Side-chain substitutions in a minibinder against a Bacteroidota anti-sigma factor

The site on this Bacteroidota anti-sigma factor posed a problem of mixed chemistry. Its helices displayed aromatic and aliphatic side chains among glutamates, lysines and glutamines, so a binder had to cover nonpolar surface while accommodating groups that are costly to remove from water. All structures and binding outcomes described here came from computation, and none was measured.

Target sequence: MKDKLENIFKNKKEEFDFAEPNMGHFDRFEAKLKNNSTPKVKKTSWHWLAVAASILLLIGFWLGKQNSPNGYELADVSPKMEETQIFYLATIQKEIIDINKQKTPENKKIIEDAFDQLKKLETSYQKLTIELKESSEDKRVIYAMIANFQNRLEVLQNLMIQLEEFENYKEIAVKEKMV

Starting binder, 75 residues: VPPHFFGSSEDLIRYLRVLLPLLEPLVPTVERIVENSNLSEREKRRIVRAARREAREIRRAAWKALFEQLISELN

Folding the sequences together gives this model.
Amino acid sequence: MKDKLENIFKNKKEEFDFAEPNMGHFDRFEAKLKNNSTPKVKKTSWHWLAVAASILLLIGFWLGKQNSPNGYELADVSPKMEETQIFYLATIQKEIIDINKQKTPENKKIIEDAFDQLKKLETSYQKLTIELKESSEDKRVIYAMIANFQNRLEVLQNLMIQLEEFENYKEIAVKEKMV
Amino acid sequence: VPPHFFGSSEDLIRYLRVLLPLLEPLVPTVERIVENSNLSEREKRRIVRAARREAREIRRAAWKALFEQLISELN
Repeated sequence: MKDKLENIFKNKKEEFDFAEPNMGHFDRFEAKLKNNSTPKVKKTSWHWLAVAASILLLIGFWLGKQNSPNGYELADVSPKMEETQIFYLATIQKEIIDINKQKTPENKKIIEDAFDQLKKLETSYQKLTIELKESSEDKRVIYAMIANFQNRLEVLQNLMIQLEEFENYKEIAVKEKMV
Repeated sequence: VPPHFFGSSEDLIRYLRVLLPLLEPLVPTVERIVENSNLSEREKRRIVRAARREAREIRRAAWKALFEQLISELN
């Protein structure tokens, strides 16, 4: 039971706070003294397991994409749509990473609401991939997929505007208290 | 920008794939210049926010142009 709670805290700290150098004087002389073989090697190899899992997921994704089990991606329509989707997804991923770096307890709700909207758009897009396959690449489905990508950028744009407004209000409030 | 001015969406995709990454250092460069200045902390933050806003608007306009060109080529 205690191990379960500690794992939860560890996972949350990895997501929200990378500045956890010495867990509040969690003086781990046992961890240093326990750099005897197995526990240290096992814990050090934890990163290897994460890398291996990521590689296996990429391989599984690649093999699944070649078999196209359920639907067509926008990328499957043409080489130019493939280039567009790859470039677009890289852009979105970078913006999401940058937004997560700005996450604070005060703006958490705003960010989470926007990410929930992105999740709904992803779900809608997945339905469109099935429709694209079933319709033999109907132009109206392709148009809807492009509109879905535009809508995700709009959600992120509105989020960035809201975050700027939130930071501006915080500056005004701090200045008023210092008077 | 008219769609036919660039010839095709492929040309626009390739052009933007080079140009949009060049926009990424804009804000860090402004931050560096402003940090080395004699401006107040309020003025520094204001300039950096303006730079972020401009970079975001340029990216948005670039993506809008690409998607409009792709849609026009569907028809």

In the starting model, the binder's second helix laid Trp63, Phe67, Leu70, Ile71 and Leu74 against the target, while arginines earlier in that helix paired with target glutamates. The first helix lay across target Lys80, Phe87 and Lys94. Each design was made from, and compared with, the best binder so far, termed the reference. All substitutions were in the binder.

Leu74→Ile left the ranking essentially unchanged. Near the end of the second helix, leucine had rested against target Ile142 and Tyr143 and made a backbone hydrogen bond to Lys139. Isoleucine kept that bond and the Ile142 contact, leaning on Lys139 in place of Tyr143, which suggested some latitude in side-chain shape. The starting binder remained the reference.

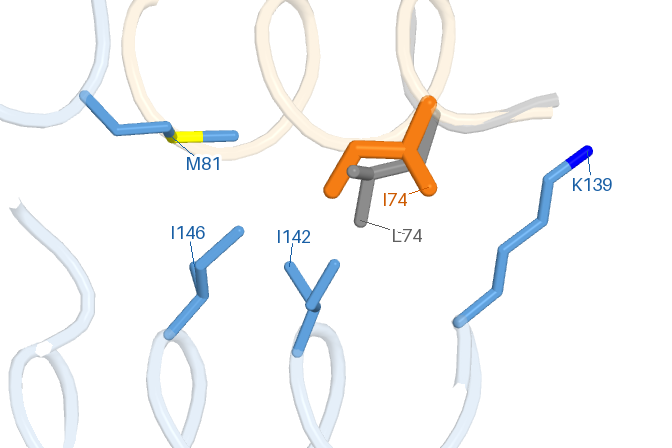
Leu74→Ile, with the old binder laid onto the new pose, showing the old side chain in gray, the new one in orange and target Met81, Lys139, Ile142 and Ile146 in blue. Throughout, dashed lines are the polar contacts of just the one model drawn; only those that persist from model to model count as bonds in the text.

The Arg14→His design ranked about level with the reference and was not retained. Neither side chain at this first-helix position made steady contact with the target. Nearby, binder Arg17 gained contact with target Glu83, without evident benefit.

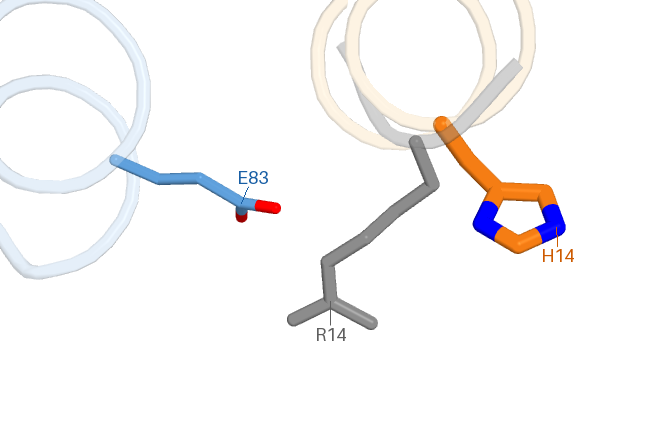
Arg14→His, shown with target Glu83.

With Leu74→Arg, the modelled interaction became far weaker, and leucine was kept. Arginine made backbone hydrogen bonds to target Lys139 and Tyr143, but the packing against Ile142 and Tyr143 disappeared. Binder Phe67 also lost target Phe149, and binder Leu70 lost target Lys80 and Met81. A charged group probably fitted poorly in this nonpolar patch and loosened its neighbours, at a cost that new contacts elsewhere did not repay.

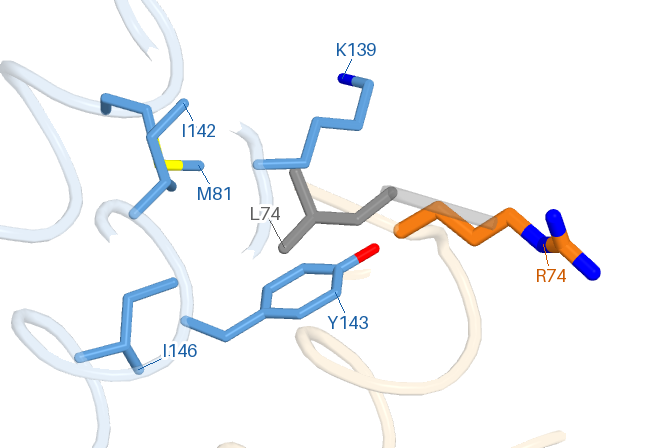
Leu74→Arg among target Met81, Lys139, Ile142, Tyr143 and Ile146.

Glu10→Trp made no appreciable difference to predicted affinity and was set aside. On the first helix, glutamate had lain against target Lys80, and the larger indole ring reached Pro79 and Glu83 as well. Covering more of this largely polar surface apparently offered little.

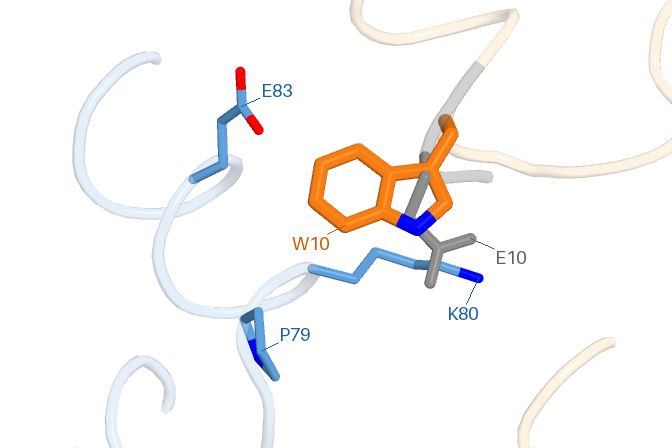
Glu10→Trp beside target Pro79, Lys80 and Glu83.

Ile13→Val + Leu70→Gln ranked far worse, and both were discarded. Binder Ile13 had only grazed target Lys80, Glu83 and Thr84, whereas Leu70 had sat against target Lys80, Met81 and Thr84. The variant could not be placed reliably on the target, so its contacts were unknown. Putting a polar amide in place of a packed leucine was a plausible cause, but the effects of the two substitutions were not separated.

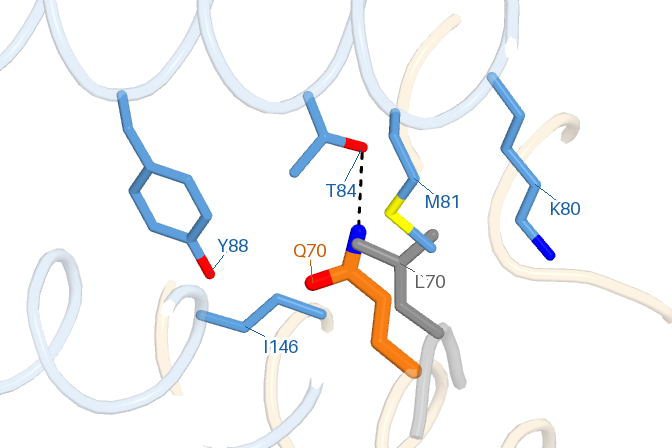
Leu70→Gln with target Lys80, Met81, Thr84, Tyr88 and Ile146.

Predicted affinity held steady with Glu10→Gln, which was not adopted. The neutral amide lay against target Lys80 as the carboxylate had, implying that the negative charge contributed little in this reference.

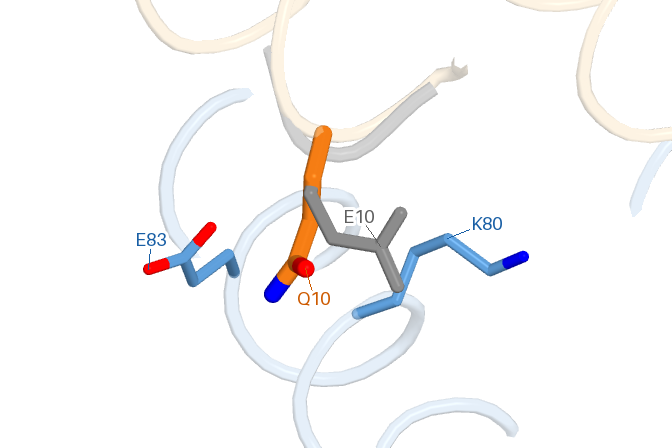
Glu10→Gln near target Lys80 and Glu83, with the old binder superimposed on the new pose.

The Leu74→Ser design was predicted to bind far more weakly and was dropped. No dependable arrangement of the complex emerged. Serine is small and polar, and probably could not replace leucine's packing against target Ile142. Together with the isoleucine and arginine results, this pointed to a need for nonpolar bulk at position 74.

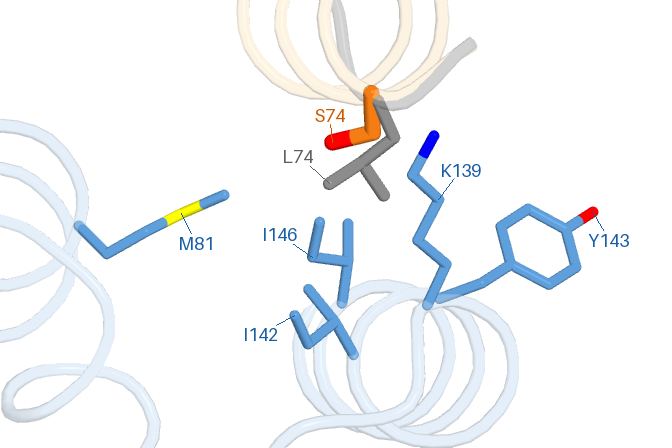
Leu74→Ser, with the variant laid onto the earlier design's pose, among target Met81, Lys139, Ile142, Tyr143 and Ile146.

Glu10→Thr ranked much the same as the reference, which stayed in place. The shorter threonine only brushed target Lys80. Position 10 had thus accepted aromatic, amide and small hydroxyl side chains, suggesting that little depended on its contact with the lysine.

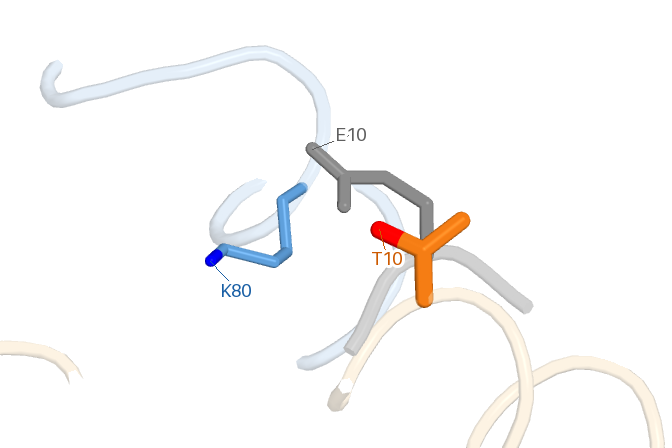
Glu10→Thr next to target Lys80.

Arg49→Trp strengthened the modelled interaction, and this design became the reference. On the second helix, arginine had formed a salt bridge with target Glu171. Tryptophan gave that up and settled against target Gln102, Met160, Leu163, Glu164 and Glu167. Its broad ring probably gained more by covering methionine, leucine and the carbon stems of the polar residues than an ion pair competing with water had supplied. Elsewhere, binder Arg56 switched its salt bridge from target Glu164 to Glu95, and binder Arg42 no longer lay close to the like charge of target Lys175, either of which may have contributed.

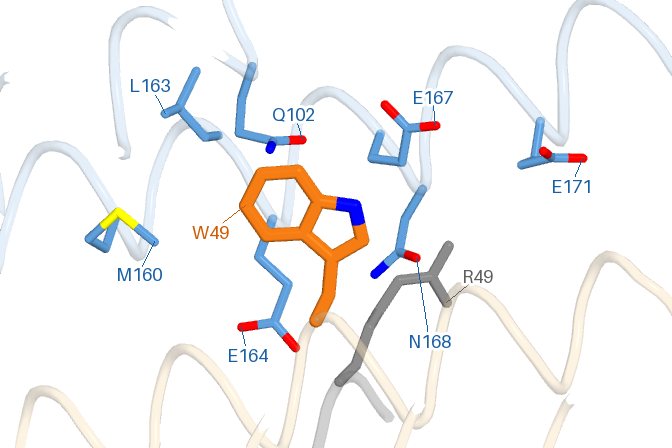
Arg49→Trp with target Gln102, Met160, Leu163, Glu164, Glu167, Asn168 and Glu171.

Lys64→Gln ranked higher and was carried forward alongside Trp49. Lysine, next to Trp63 on the binder's second helix, had made only glancing contact with target Gln150. Glutamine hydrogen-bonded to target Gln150 and Glu154 and fitted against Gln150 and Leu153. A shorter side chain whose amide can both donate and accept hydrogen bonds appeared to suit this polar border of the nonpolar patch.

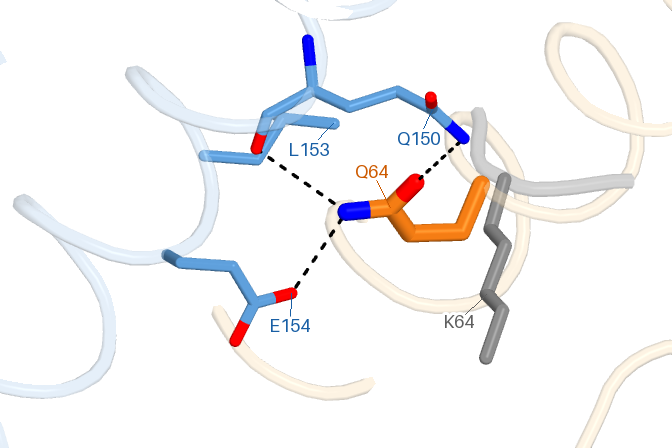
Lys64→Gln beside target Gln150, Leu153 and Glu154.

The modelled interaction was about as strong with Leu22→Tyr as without it, so leucine stayed. Neither residue at this first-helix position engaged the target consistently, leaving the added ring and hydroxyl with no steady partner across the interface.

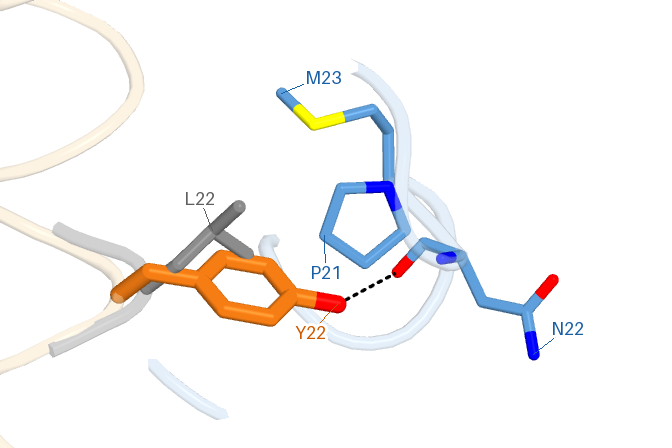
Binder Leu22→Tyr with target Pro21, Asn22 and Met23, the old binder overlaid on the new pose.

Gln64→Arg lowered predicted affinity, and the reference kept glutamine. The hydrogen bonds to target Gln150 and Glu154 and the packing against Leu153 gave way to marginal contact with Gln150. The binder also shifted, and its Trp49 lost target Gln102. Like lysine before it, arginine formed no salt bridge with target Glu154, supporting the inference that the fit of the amide mattered more here than complementary charge.

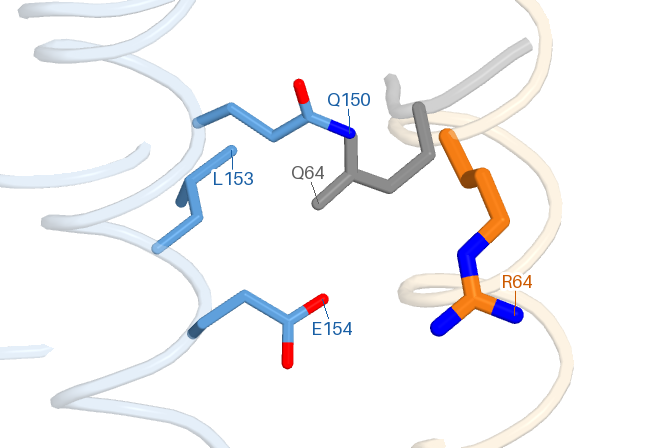
Gln64→Arg beside target Gln150, Leu153 and Glu154.

The Leu66→Gln + Asn75→Tyr design ranked lower and was not kept. On the second helix, Gln66 made a hydrogen bond to target Thr84, which leucine had scarcely reached. At the binder's terminus, Tyr75 lost asparagine's hydrogen bond to target Tyr143 and found no lasting replacement. The binder moved, gaining contacts with target Lys94, Asp98 and Lys101 while its Ser9 and Glu10 left target Lys80. The decline could not be assigned to either substitution alone.

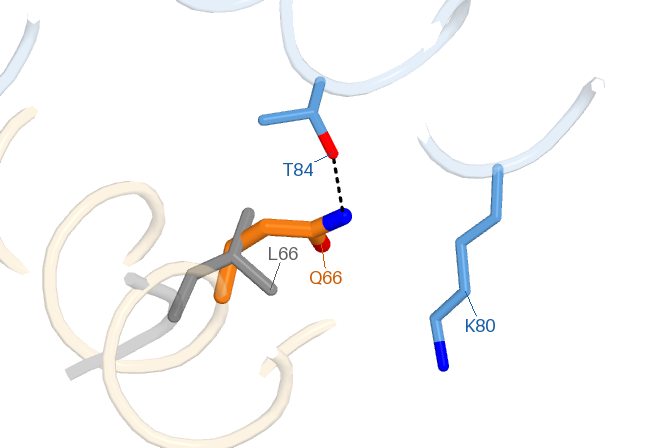
Leu66→Gln with target Lys80 and Thr84.

Arg56→Lys produced no clear change in rank, and arginine was retained. In the reference, this second-helix residue lay against target Ile99 and Met160. Lysine kept Met160, contacted Leu156 and Gln157, and formed a salt bridge with Glu95, while binder Gln64 lost its contacts with target Leu153 and Glu154. The gains and losses may have cancelled, with either long, positive side chain serving at this position.

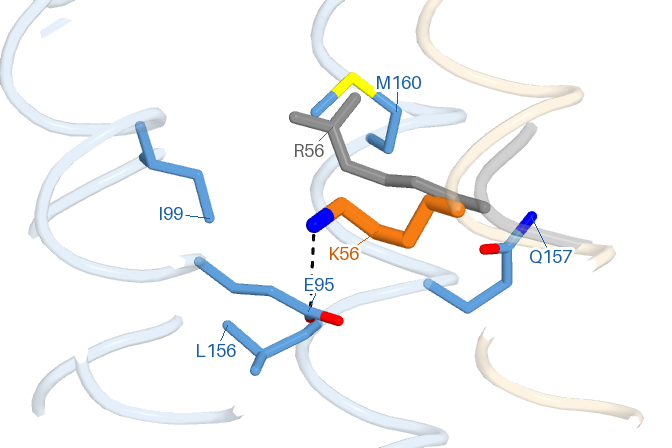
Arg56→Lys among target Glu95, Ile99, Leu156, Gln157 and Met160, with the old binder laid onto the new pose.

With Asn75→Ile, the design was predicted to bind more weakly and was discarded. Isoleucine's side chain could not reproduce the hydrogen bond to target Tyr143 and only skimmed Lys139. The binder changed position, and its Trp49 lost target Gln102 and Leu163. Both designs that replaced Asn75 had lost this bond and shifted, suggesting that the terminal amide helped hold the helix in register.

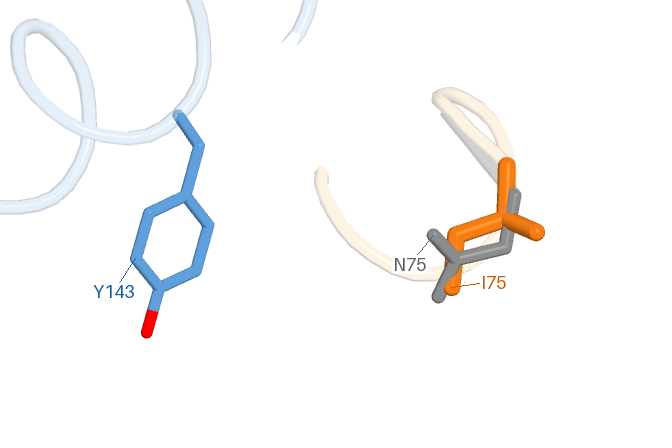
Asn75→Ile next to target Tyr143.

Arg42→Glu + Arg52→Met was predicted to bind more tightly, and both second-helix substitutions entered the reference. Arg42 had lain against target Glu171. Glu42 kept that contact, despite the like charges, and formed a salt bridge with target Lys175. Met52 touched target Gln102 and Met160 only lightly, where arginine had rested on Gln102, and binder Trp49 lost its own contact with that glutamine. The new ion pair offered a reasonable explanation, but neither substitution was tested alone.

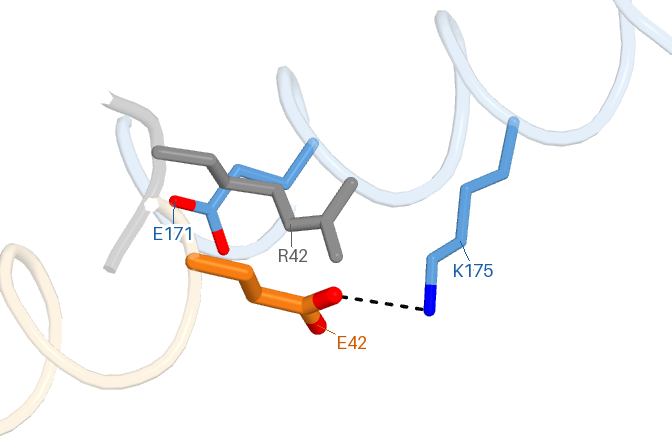
Arg42→Glu with target Glu171 and Lys175.

Tyr15→Phe ranked worse, so tyrosine was kept. Neither residue at this first-helix position made steady contact with the target, and direct contacts therefore did not explain the result. The pose nevertheless changed, with binder Ile13 losing target Lys80 and binder Arg17 losing target Glu83 and Phe87. The hydroxyl may have supported the binder's own structure, though this remained conjecture.

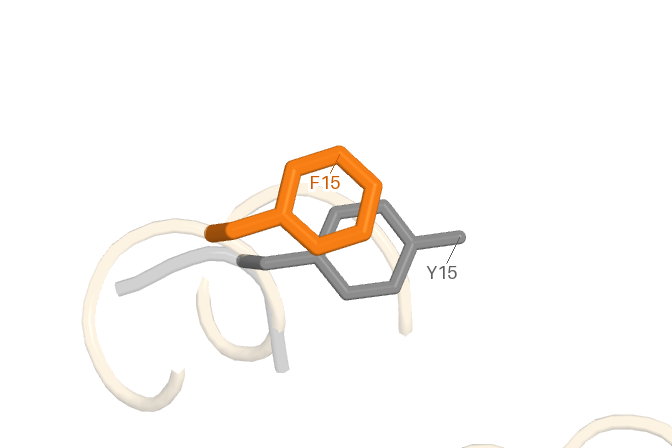
Tyr15→Phe, with the old binder superimposed on the new pose and no target residue near enough to be drawn.

Predicted affinity was far lower for Leu22→Tyr + Phe67→Gln, and the reference stood. Position 22 again had no steady partner on the target. Binder Phe67 had been nested among target Tyr88, Ile146, Phe149, Gln150 and Leu153, of which glutamine retained only Gln150, and first-helix contacts with target Lys80 were also lost. Because Leu22→Tyr alone had been neutral in an earlier reference, removal of the aromatic ring from this mostly nonpolar pocket was the likely cause.

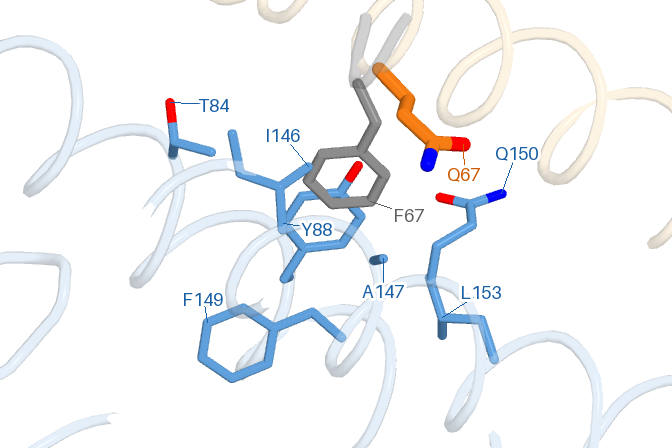
Phe67→Gln among target Thr84, Tyr88, Ile146, Ala147, Phe149, Gln150 and Leu153.

The best design overall carried Arg42→Glu + Arg49→Trp + Arg52→Met + Lys64→Gln. It ranked far better than the starting binder, and its interface was predicted with confidence.

Final sequence: VPPHFFGSSEDLIRYLRVLLPLLEPLVPTVERIVENSNLSEEEKRRIVWAAMREAREIRRAAWQALFEQLISELN

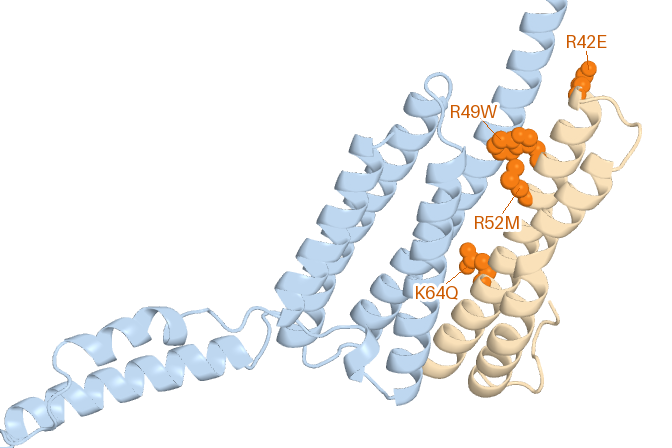
The whole final complex, with the target in pale blue, the binder in pale orange and the side chains that differ from the start as orange spheres.

Taken together, the predictions favored a long helix with a nonpolar face: an aromatic ring at binder position 67 for the pocket around target Tyr88 and Phe149, leucine or isoleucine at 74 against target Ile142, and tryptophan at 49 over target Met160 and Leu163. Binder Trp63, Leu70 and Ile71 completed this face in the model, although none was varied alone. At its borders, the predictions favored well-placed amides, namely glutamine at 64 for target Gln150 and Glu154 and asparagine at 75 for target Tyr143. Either arginine or lysine served at 56, near target Glu95, while glutamate at 42, facing target Lys175, was supported only in combination with methionine at 52.

Binder positions 10, 14 and 22 tolerated the substitutions tried but offered no predicted gain. The models argued against charged or small polar residues at 74, long cations at 64, isoleucine at 75 and removal of the Tyr15 hydroxyl. On the less direct evidence of paired substitutions, they also favored keeping polar side chains out of positions 67 and 70.